Side-chain edits in a minibinder against a Nocardia cold-shock protein

Our target was a cold-shock protein from Nocardia: MTAPVSPRLGNESGIRELRSAATCSSVRCGRVIWYDAQKGFGYIDPDDDIGPVFVEYRSIEADGYRVLFADQRVEFSTARRPGGAEALAVRLL

Our starting design was a 67-residue minibinder: GPRFDARRFRRLLRRAMRRDNLQATVAVLRRAFQTAVALGNGERTLRELLAEAVPFLERMYEEHRAS

In silico complex, binder last:
Amino acid sequence: MTAPVSPRLGNESGIRELRSAATCSSVRCGRVIWYDAQKGFGYIDPDDDIGPVFVEYRSIEADGYRVLFADQRVEFSTARRPGGAEALAVRLL
Amino acid sequence: GPRFDARRFRRLLRRAMRRDNLQATVAVLRRAFQTAVALGNGERTLRELLAEAVPFLERMYEEHRAS
């Protein structure tokens, strides 16, 4: 439980390039467009060109209240549904 | 100074929703949000635009969940 590893890139020189590719291979990043905490759903605008992705409250991974805020950066995975993509395992960045 | 063009955003939003175009609808909302932030005004109009879009967004979500 010591202090976290420095965010500098000395130990991560090759890892940063791999992290960029690996982070985007099965996990996506994006921004929250809108989220209604009362209704428990919203939309994420992914950084890549796949269009808006739905998110429900139970797919939000948070230590406390499962809510998102507009313009918040998130990472998430997608599940394909007949009606389109849905975000799973949504974590705030 | 420059102002939030509520009539233009409302017109674009309604057009996208009439065409059942979720992607365009979200793009209009995103642009409206970015414009309000850049100008430092328009928060009330942005809230109204979003409120007008909510029934469409809910319908799109319900169709997604039912499929």

The site lay across the target's strands and neighboring loops. Trp34, Phe41, Tyr43 and Phe54 formed an aromatic surface, with Ile33 and Pro52 adding more nonpolar area. The site also offered the acids Asp45, Asp49 and Asp71 and the bases Arg31 and Lys39. The binder met it mainly with helices 2 and 3. Every structure and binding outcome here was computed, and nothing was measured.

Round 1. Tyrosine 61 to phenylalanine on the binder sent predicted binding down against the starting design. From helix 3, Tyr61 had rested against the target's Phe41, Phe54 and Glu56 and hydrogen-bonded to Glu56. Phenylalanine lacked the hydroxyl, which may have mattered in this setting, but the variant could not be placed reliably.

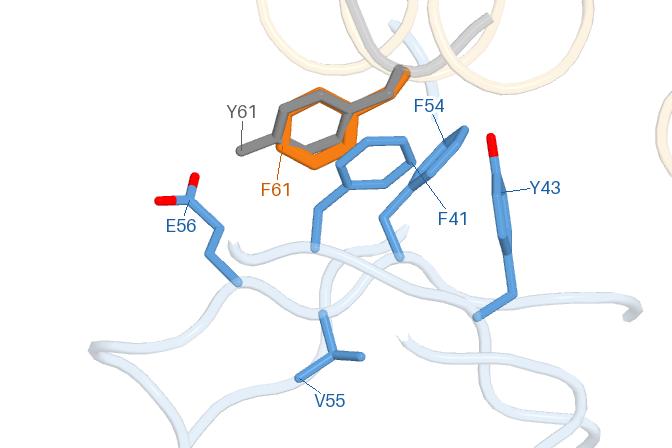
Tyrosine 61 (gray) to phenylalanine (orange), overlaid on the earlier pose, with target residues including Phe41, Phe54 and Glu56 in blue. Only one of the repeated predictions is pictured each time, with dashes for its possible hydrogen bonds; the text follows the consensus of the predictions, so the two can differ.

Round 2. Our calculations indicated that valine 26 to tyrosine disfavored complex formation. Val26, on helix 2, had nestled against the target's Ile33 and Pro52. No dependable pose emerged for the variant; perhaps the large ring crowded a space suited to a compact side chain.

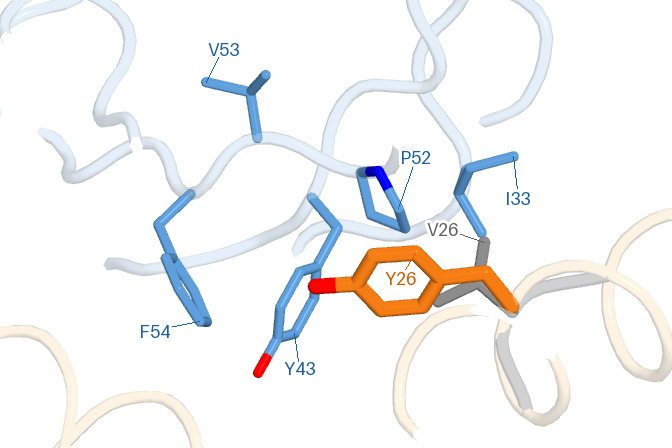
Valine 26 to tyrosine, overlaid on the earlier pose, near target Ile33, Tyr43 and Pro52.

Round 3. The histidine 64 to tyrosine variant underperformed the current lead in predicted binding. His64, late in helix 3, had touched the target's Phe54, Arg81, Gly83 and Gly84. A bigger ring may have fitted poorly so close to the target's backbone, though the variant's placement was uncertain.

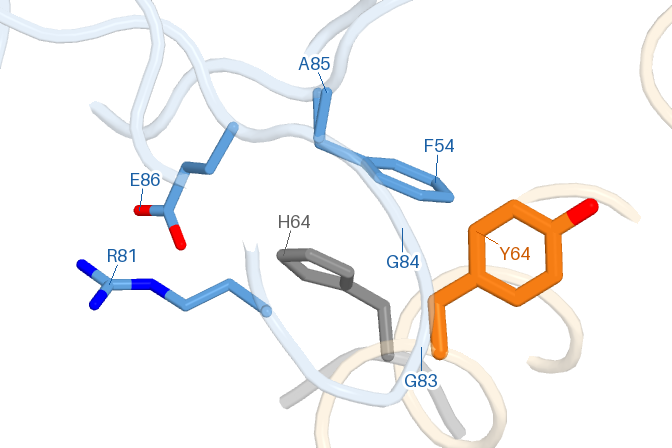
Histidine 64 to tyrosine, overlaid on the earlier pose, near target Phe54, Arg81, Gly83 and Gly84.

Round 4. The glutamine 23 to arginine variant was expected to bind far more tightly than the current lead. Gln23, on helix 2, had simply leaned on the target's Pro52. Arginine kept that contact and added a salt bridge to the target's Asp49, so its reach and positive charge probably explained the gain. This edit was carried forward.

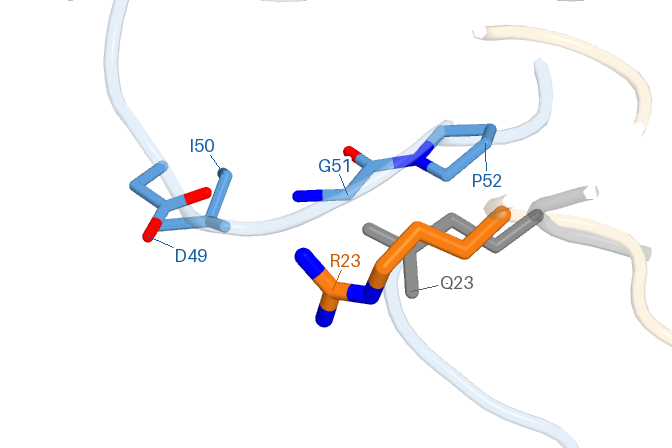
Glutamine 23 to arginine, beside target Asp49 and Pro52.

Round 5. The tyrosine 61 to alanine variant lost a great deal of predicted affinity. In the current lead, Tyr61 had contacted the target's Phe41, Phe54 and Glu56, while its backbone hydrogen-bonded to Tyr43. The variant had no trustworthy pose, suggesting that in this background a methyl group could not stand in for the ring.

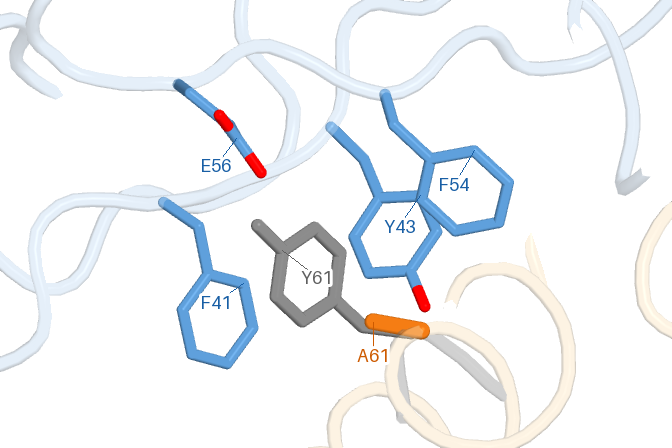
Tyrosine 61 to alanine, overlaid on the earlier pose, with target Phe41, Tyr43, Phe54 and Glu56.

Round 6. Arginine 30 to asparagine with phenylalanine 33 to arginine, both on helix 2, brought predicted binding down. Asn30 made a hydrogen bond to the target's Asp45 in place of a salt bridge. Arg33 paired with the target's Asp71 but approached its like-charged Arg31, and binder Ser67 slipped off target Pro52. This round alone could not separate the two edits.

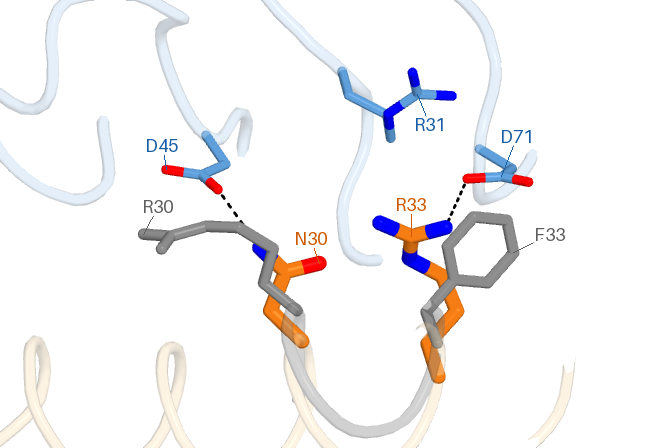
Arginine 30 to asparagine and phenylalanine 33 to arginine, with target Arg31, Asp45 and Asp71.

Round 7. Our calculations indicated that tyrosine 61 to valine with serine 67 to threonine strongly disfavored complex formation. Tyr61 had covered part of the aromatic surface, while the terminal Ser67 had touched the target's Pro82 and hydrogen-bonded to its Gly83 backbone. With two edits and no reliable structure, we could not apportion the loss.

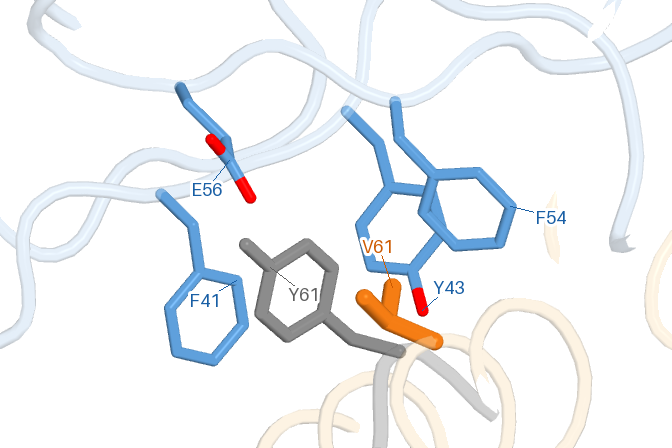
Tyrosine 61 to valine, overlaid on the earlier pose, near target Phe41, Phe54 and Glu56.

Round 8. The variant combining phenylalanine 33 to arginine and tyrosine 61 to proline fell far short of the current lead in modelled binding. Arg33 bridged to the target's Asp71, and Pro61 still touched its Phe41 and Phe54, but the binder shifted. Its Arg23 lost the salt bridge to Asp49, its Leu57 the backbone hydrogen bond to Tyr43, and its His64 the contact with Phe54. Proline, lacking a backbone amide hydrogen, may have distorted helix 3.

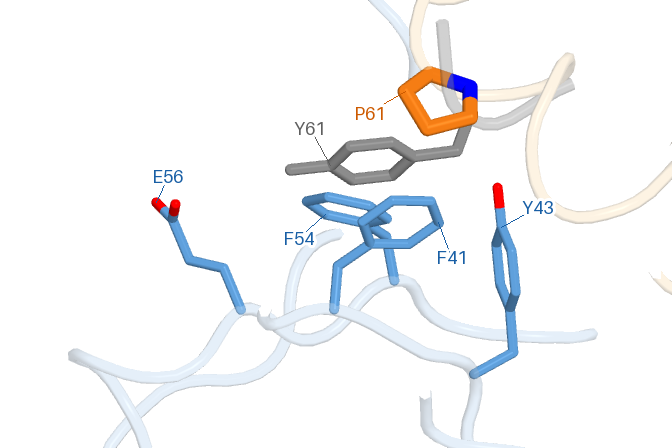
Tyrosine 61 to proline, with target Phe41, Tyr43, Phe54 and Glu56.

Round 9. The methionine 60 to alanine variant was expected to bind more weakly than the current lead. Both side chains only grazed the target's Tyr43 and Phe54 from helix 3, and binder Arg23 even gained a hydrogen bond to the backbone of target Asp49. The contacts did not explain this result.

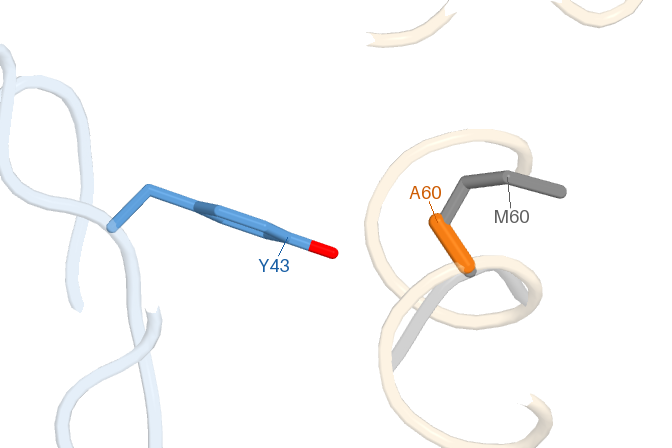
Methionine 60 to alanine near target Tyr43, with the earlier binder overlaid on the new pose.

Round 10. The arginine 23 to threonine variant lost predicted affinity. Threonine still touched the target's Pro52 but, being short and neutral, made no salt bridge to Asp49. As with glutamine, packing alone seemed to be worth less than packing plus a charge pair.

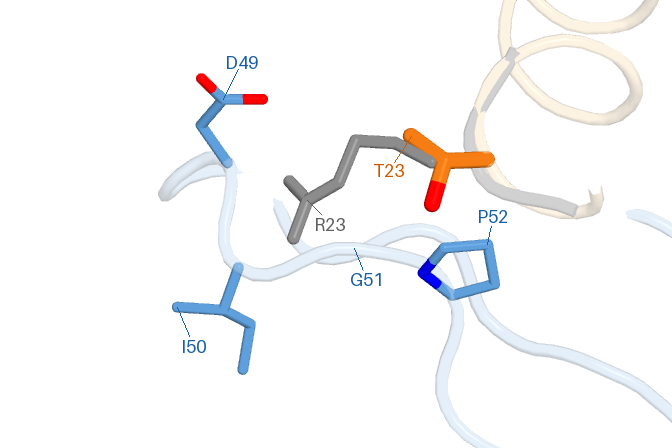
Arginine 23 to threonine, beside target Asp49 and Pro52.

Round 11. Phenylalanine 33 to arginine, on its own, sent predicted binding far up against the current lead. Phe33 had merely lain against the target's Asp71. Arginine added a salt bridge there and packed against the target's Arg31, apparently outweighing their repulsion. Binder Arg23 gained a hydrogen bond to the Asp49 backbone, while binder Ser67 left Pro82. The edit was carried forward, and it pointed to Asn30 and Pro61 as the liabilities in rounds 6 and 8.

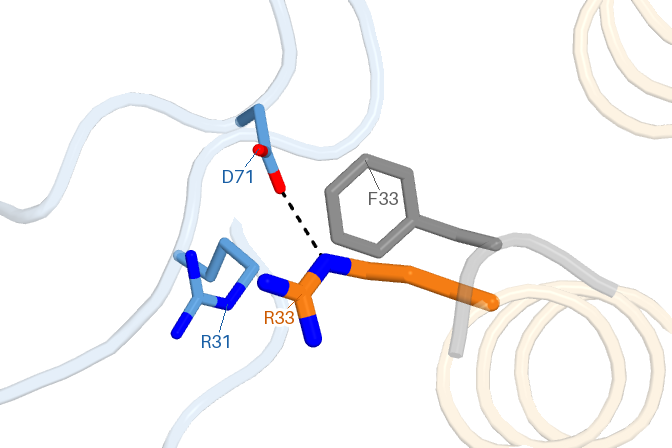
Phenylalanine 33 to arginine, with target Arg31 and Asp71.

Round 12. Our calculations indicated that leucine 57 to arginine strongly disfavored complex formation. Leu57, on helix 3, had sat against the target's Trp34 and Tyr43, with a backbone hydrogen bond to the latter. Arginine retained only Trp34. Binder Val54 also came off Trp34, and binder Arg23 lost its bonds to Asp49. A charged group probably suited this aromatic patch poorly.

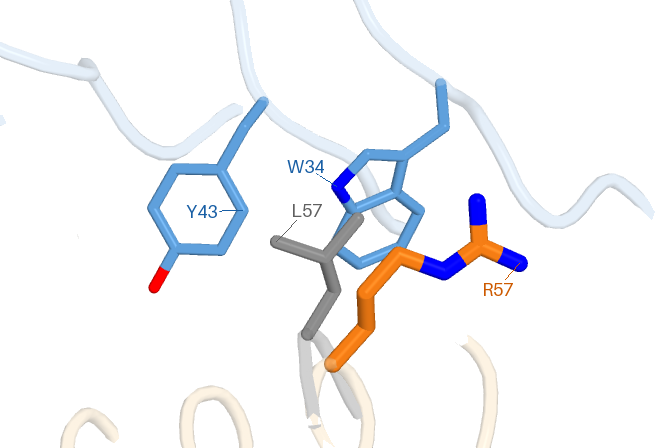
Leucine 57 to arginine, with target Trp34 and Tyr43.

Round 13. The leucine 57 to glutamine variant greatly underperformed the current lead in predicted binding. No convincing pose replaced leucine's fit against the target's Trp34 and Tyr43. Since glutamine carried no charge, the position appeared to need nonpolar packing rather than mere neutrality.

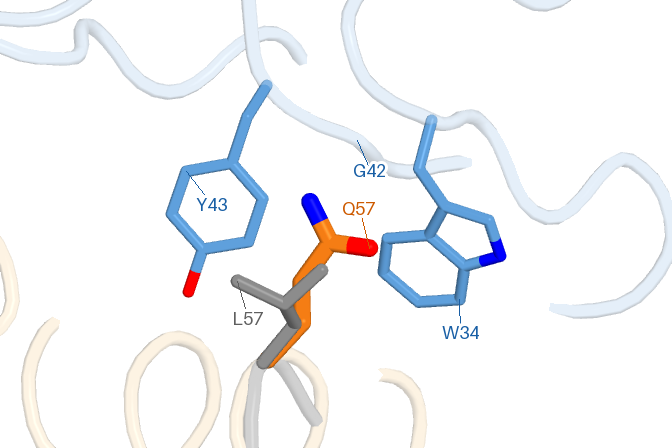
Leucine 57 to glutamine, overlaid on the earlier pose, near target Trp34, Gly42 and Tyr43.

Round 14. With arginine 33 to glutamine and leucine 57 to serine, the binder was expected to hold the target far more weakly. One edit removed the charge facing the target's Asp71, and the other removed the nonpolar bulk against Trp34 and Tyr43. Either could have contributed, and the variant's pose remained unresolved.

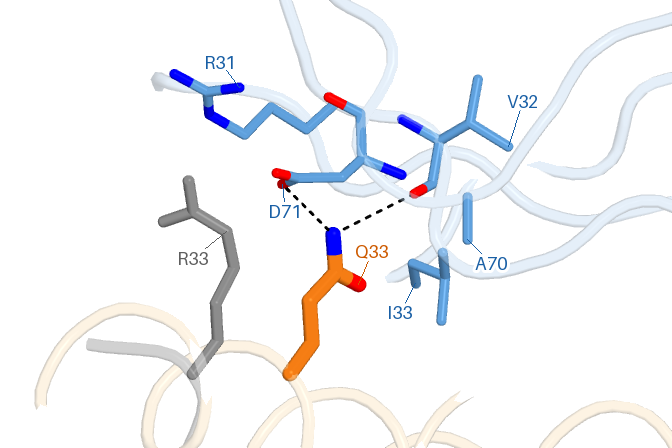
Arginine 33 to glutamine, near target Arg31, Ala70 and Asp71.

Round 15. The arginine 30 to lysine variant lost predicted affinity by a wide margin. Lysine still formed a salt bridge with the target's Asp45, so charge alone seemed insufficient. Elsewhere, the binder's Arg23 lost its bridge to Asp49, its Val26 left Asp45 and its Arg33 stopped packing against Arg31, although its Leu22 and Ser67 gained contacts. Arginine's broad guanidinium group may have held helix 2 in a better position.

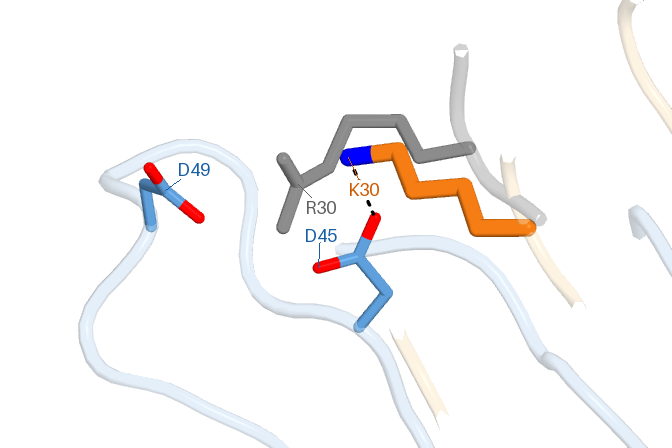
Arginine 30 to lysine, with target Asp45 and Asp49.

Round 16. Leucine 46 to arginine with tyrosine 61 to alanine moved predicted binding up against the current lead. Leu46, on helix 3, had made no lasting target contact, whereas Arg46 formed a salt bridge with Asp71. Binder Arg33 lost its own bridge to that acid, and binder Glu43 drew close to it. Ala61 tucked against the target's Trp34, Phe41, Tyr43 and Phe54, and binder Met60 took over Leu57's contacts with Tyr43. Alanine had fared badly in round 5, without Arg33 or Arg46, so its effect probably depended on context. Neither edit could be credited alone, and both were kept.

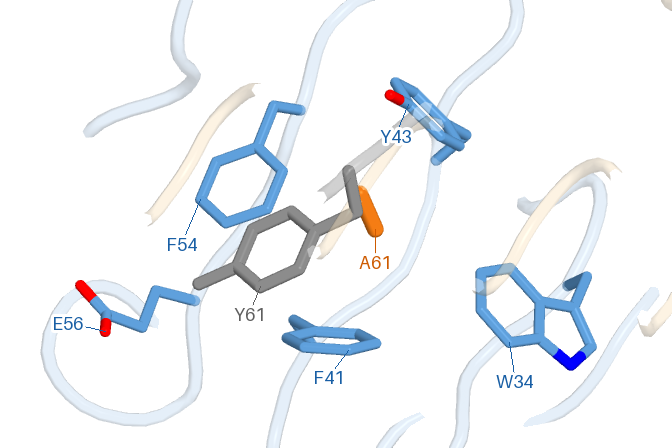
Tyrosine 61 to alanine, with target Trp34, Phe41, Tyr43, Phe54 and Glu56.

The best design overall carried Arg23, Arg33, Arg46 and Ala61, had a confidently modelled interface, and ranked far above the start in predicted binding: GPRFDARRFRRLLRRAMRRDNLRATVAVLRRARQTAVALGNGERTRRELLAEAVPFLERMAEEHRAS

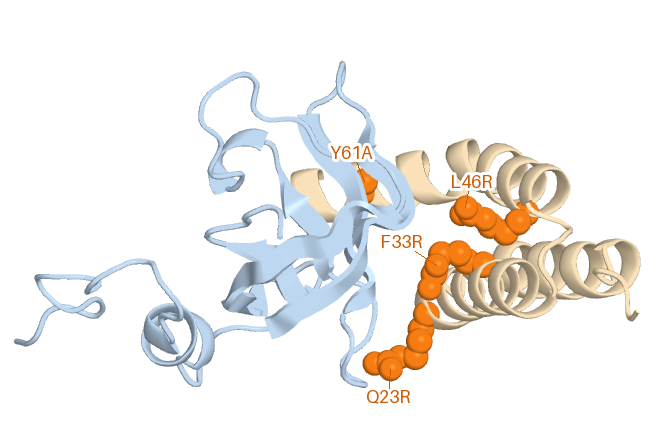
The final complex, with the target pale blue, the binder pale orange and the side chains that differ from the start as orange spheres.

So what did this target want from a binder? The predictions favored arginines facing its acids: binder position 23 at Asp49, position 30 at Asp45, and position 33 near Asp71, an acid that binder Arg46 and Arg47 paired with in the final design. Binder Glu58 and Glu62 supplied the opposite charge for the target's Lys39, though neither was varied.

On the nonpolar surface, the predictions favored a compact valine at binder position 26 against Ile33 and Pro52, leucine at 57 against Trp34, methionine at 60 by Tyr43, and histidine at 64 by Phe54 and Gly83. Position 61 faced the aromatic cluster, where tyrosine was preferred in the earlier backgrounds and alanine succeeded only alongside Arg33 and Arg46. The predictions argued against polar or charged residues at 57, tyrosine at 26 or 64, proline at 61 and shorter neutral side chains at 23 or 30. Even lysine was a poor substitute for arginine at 30.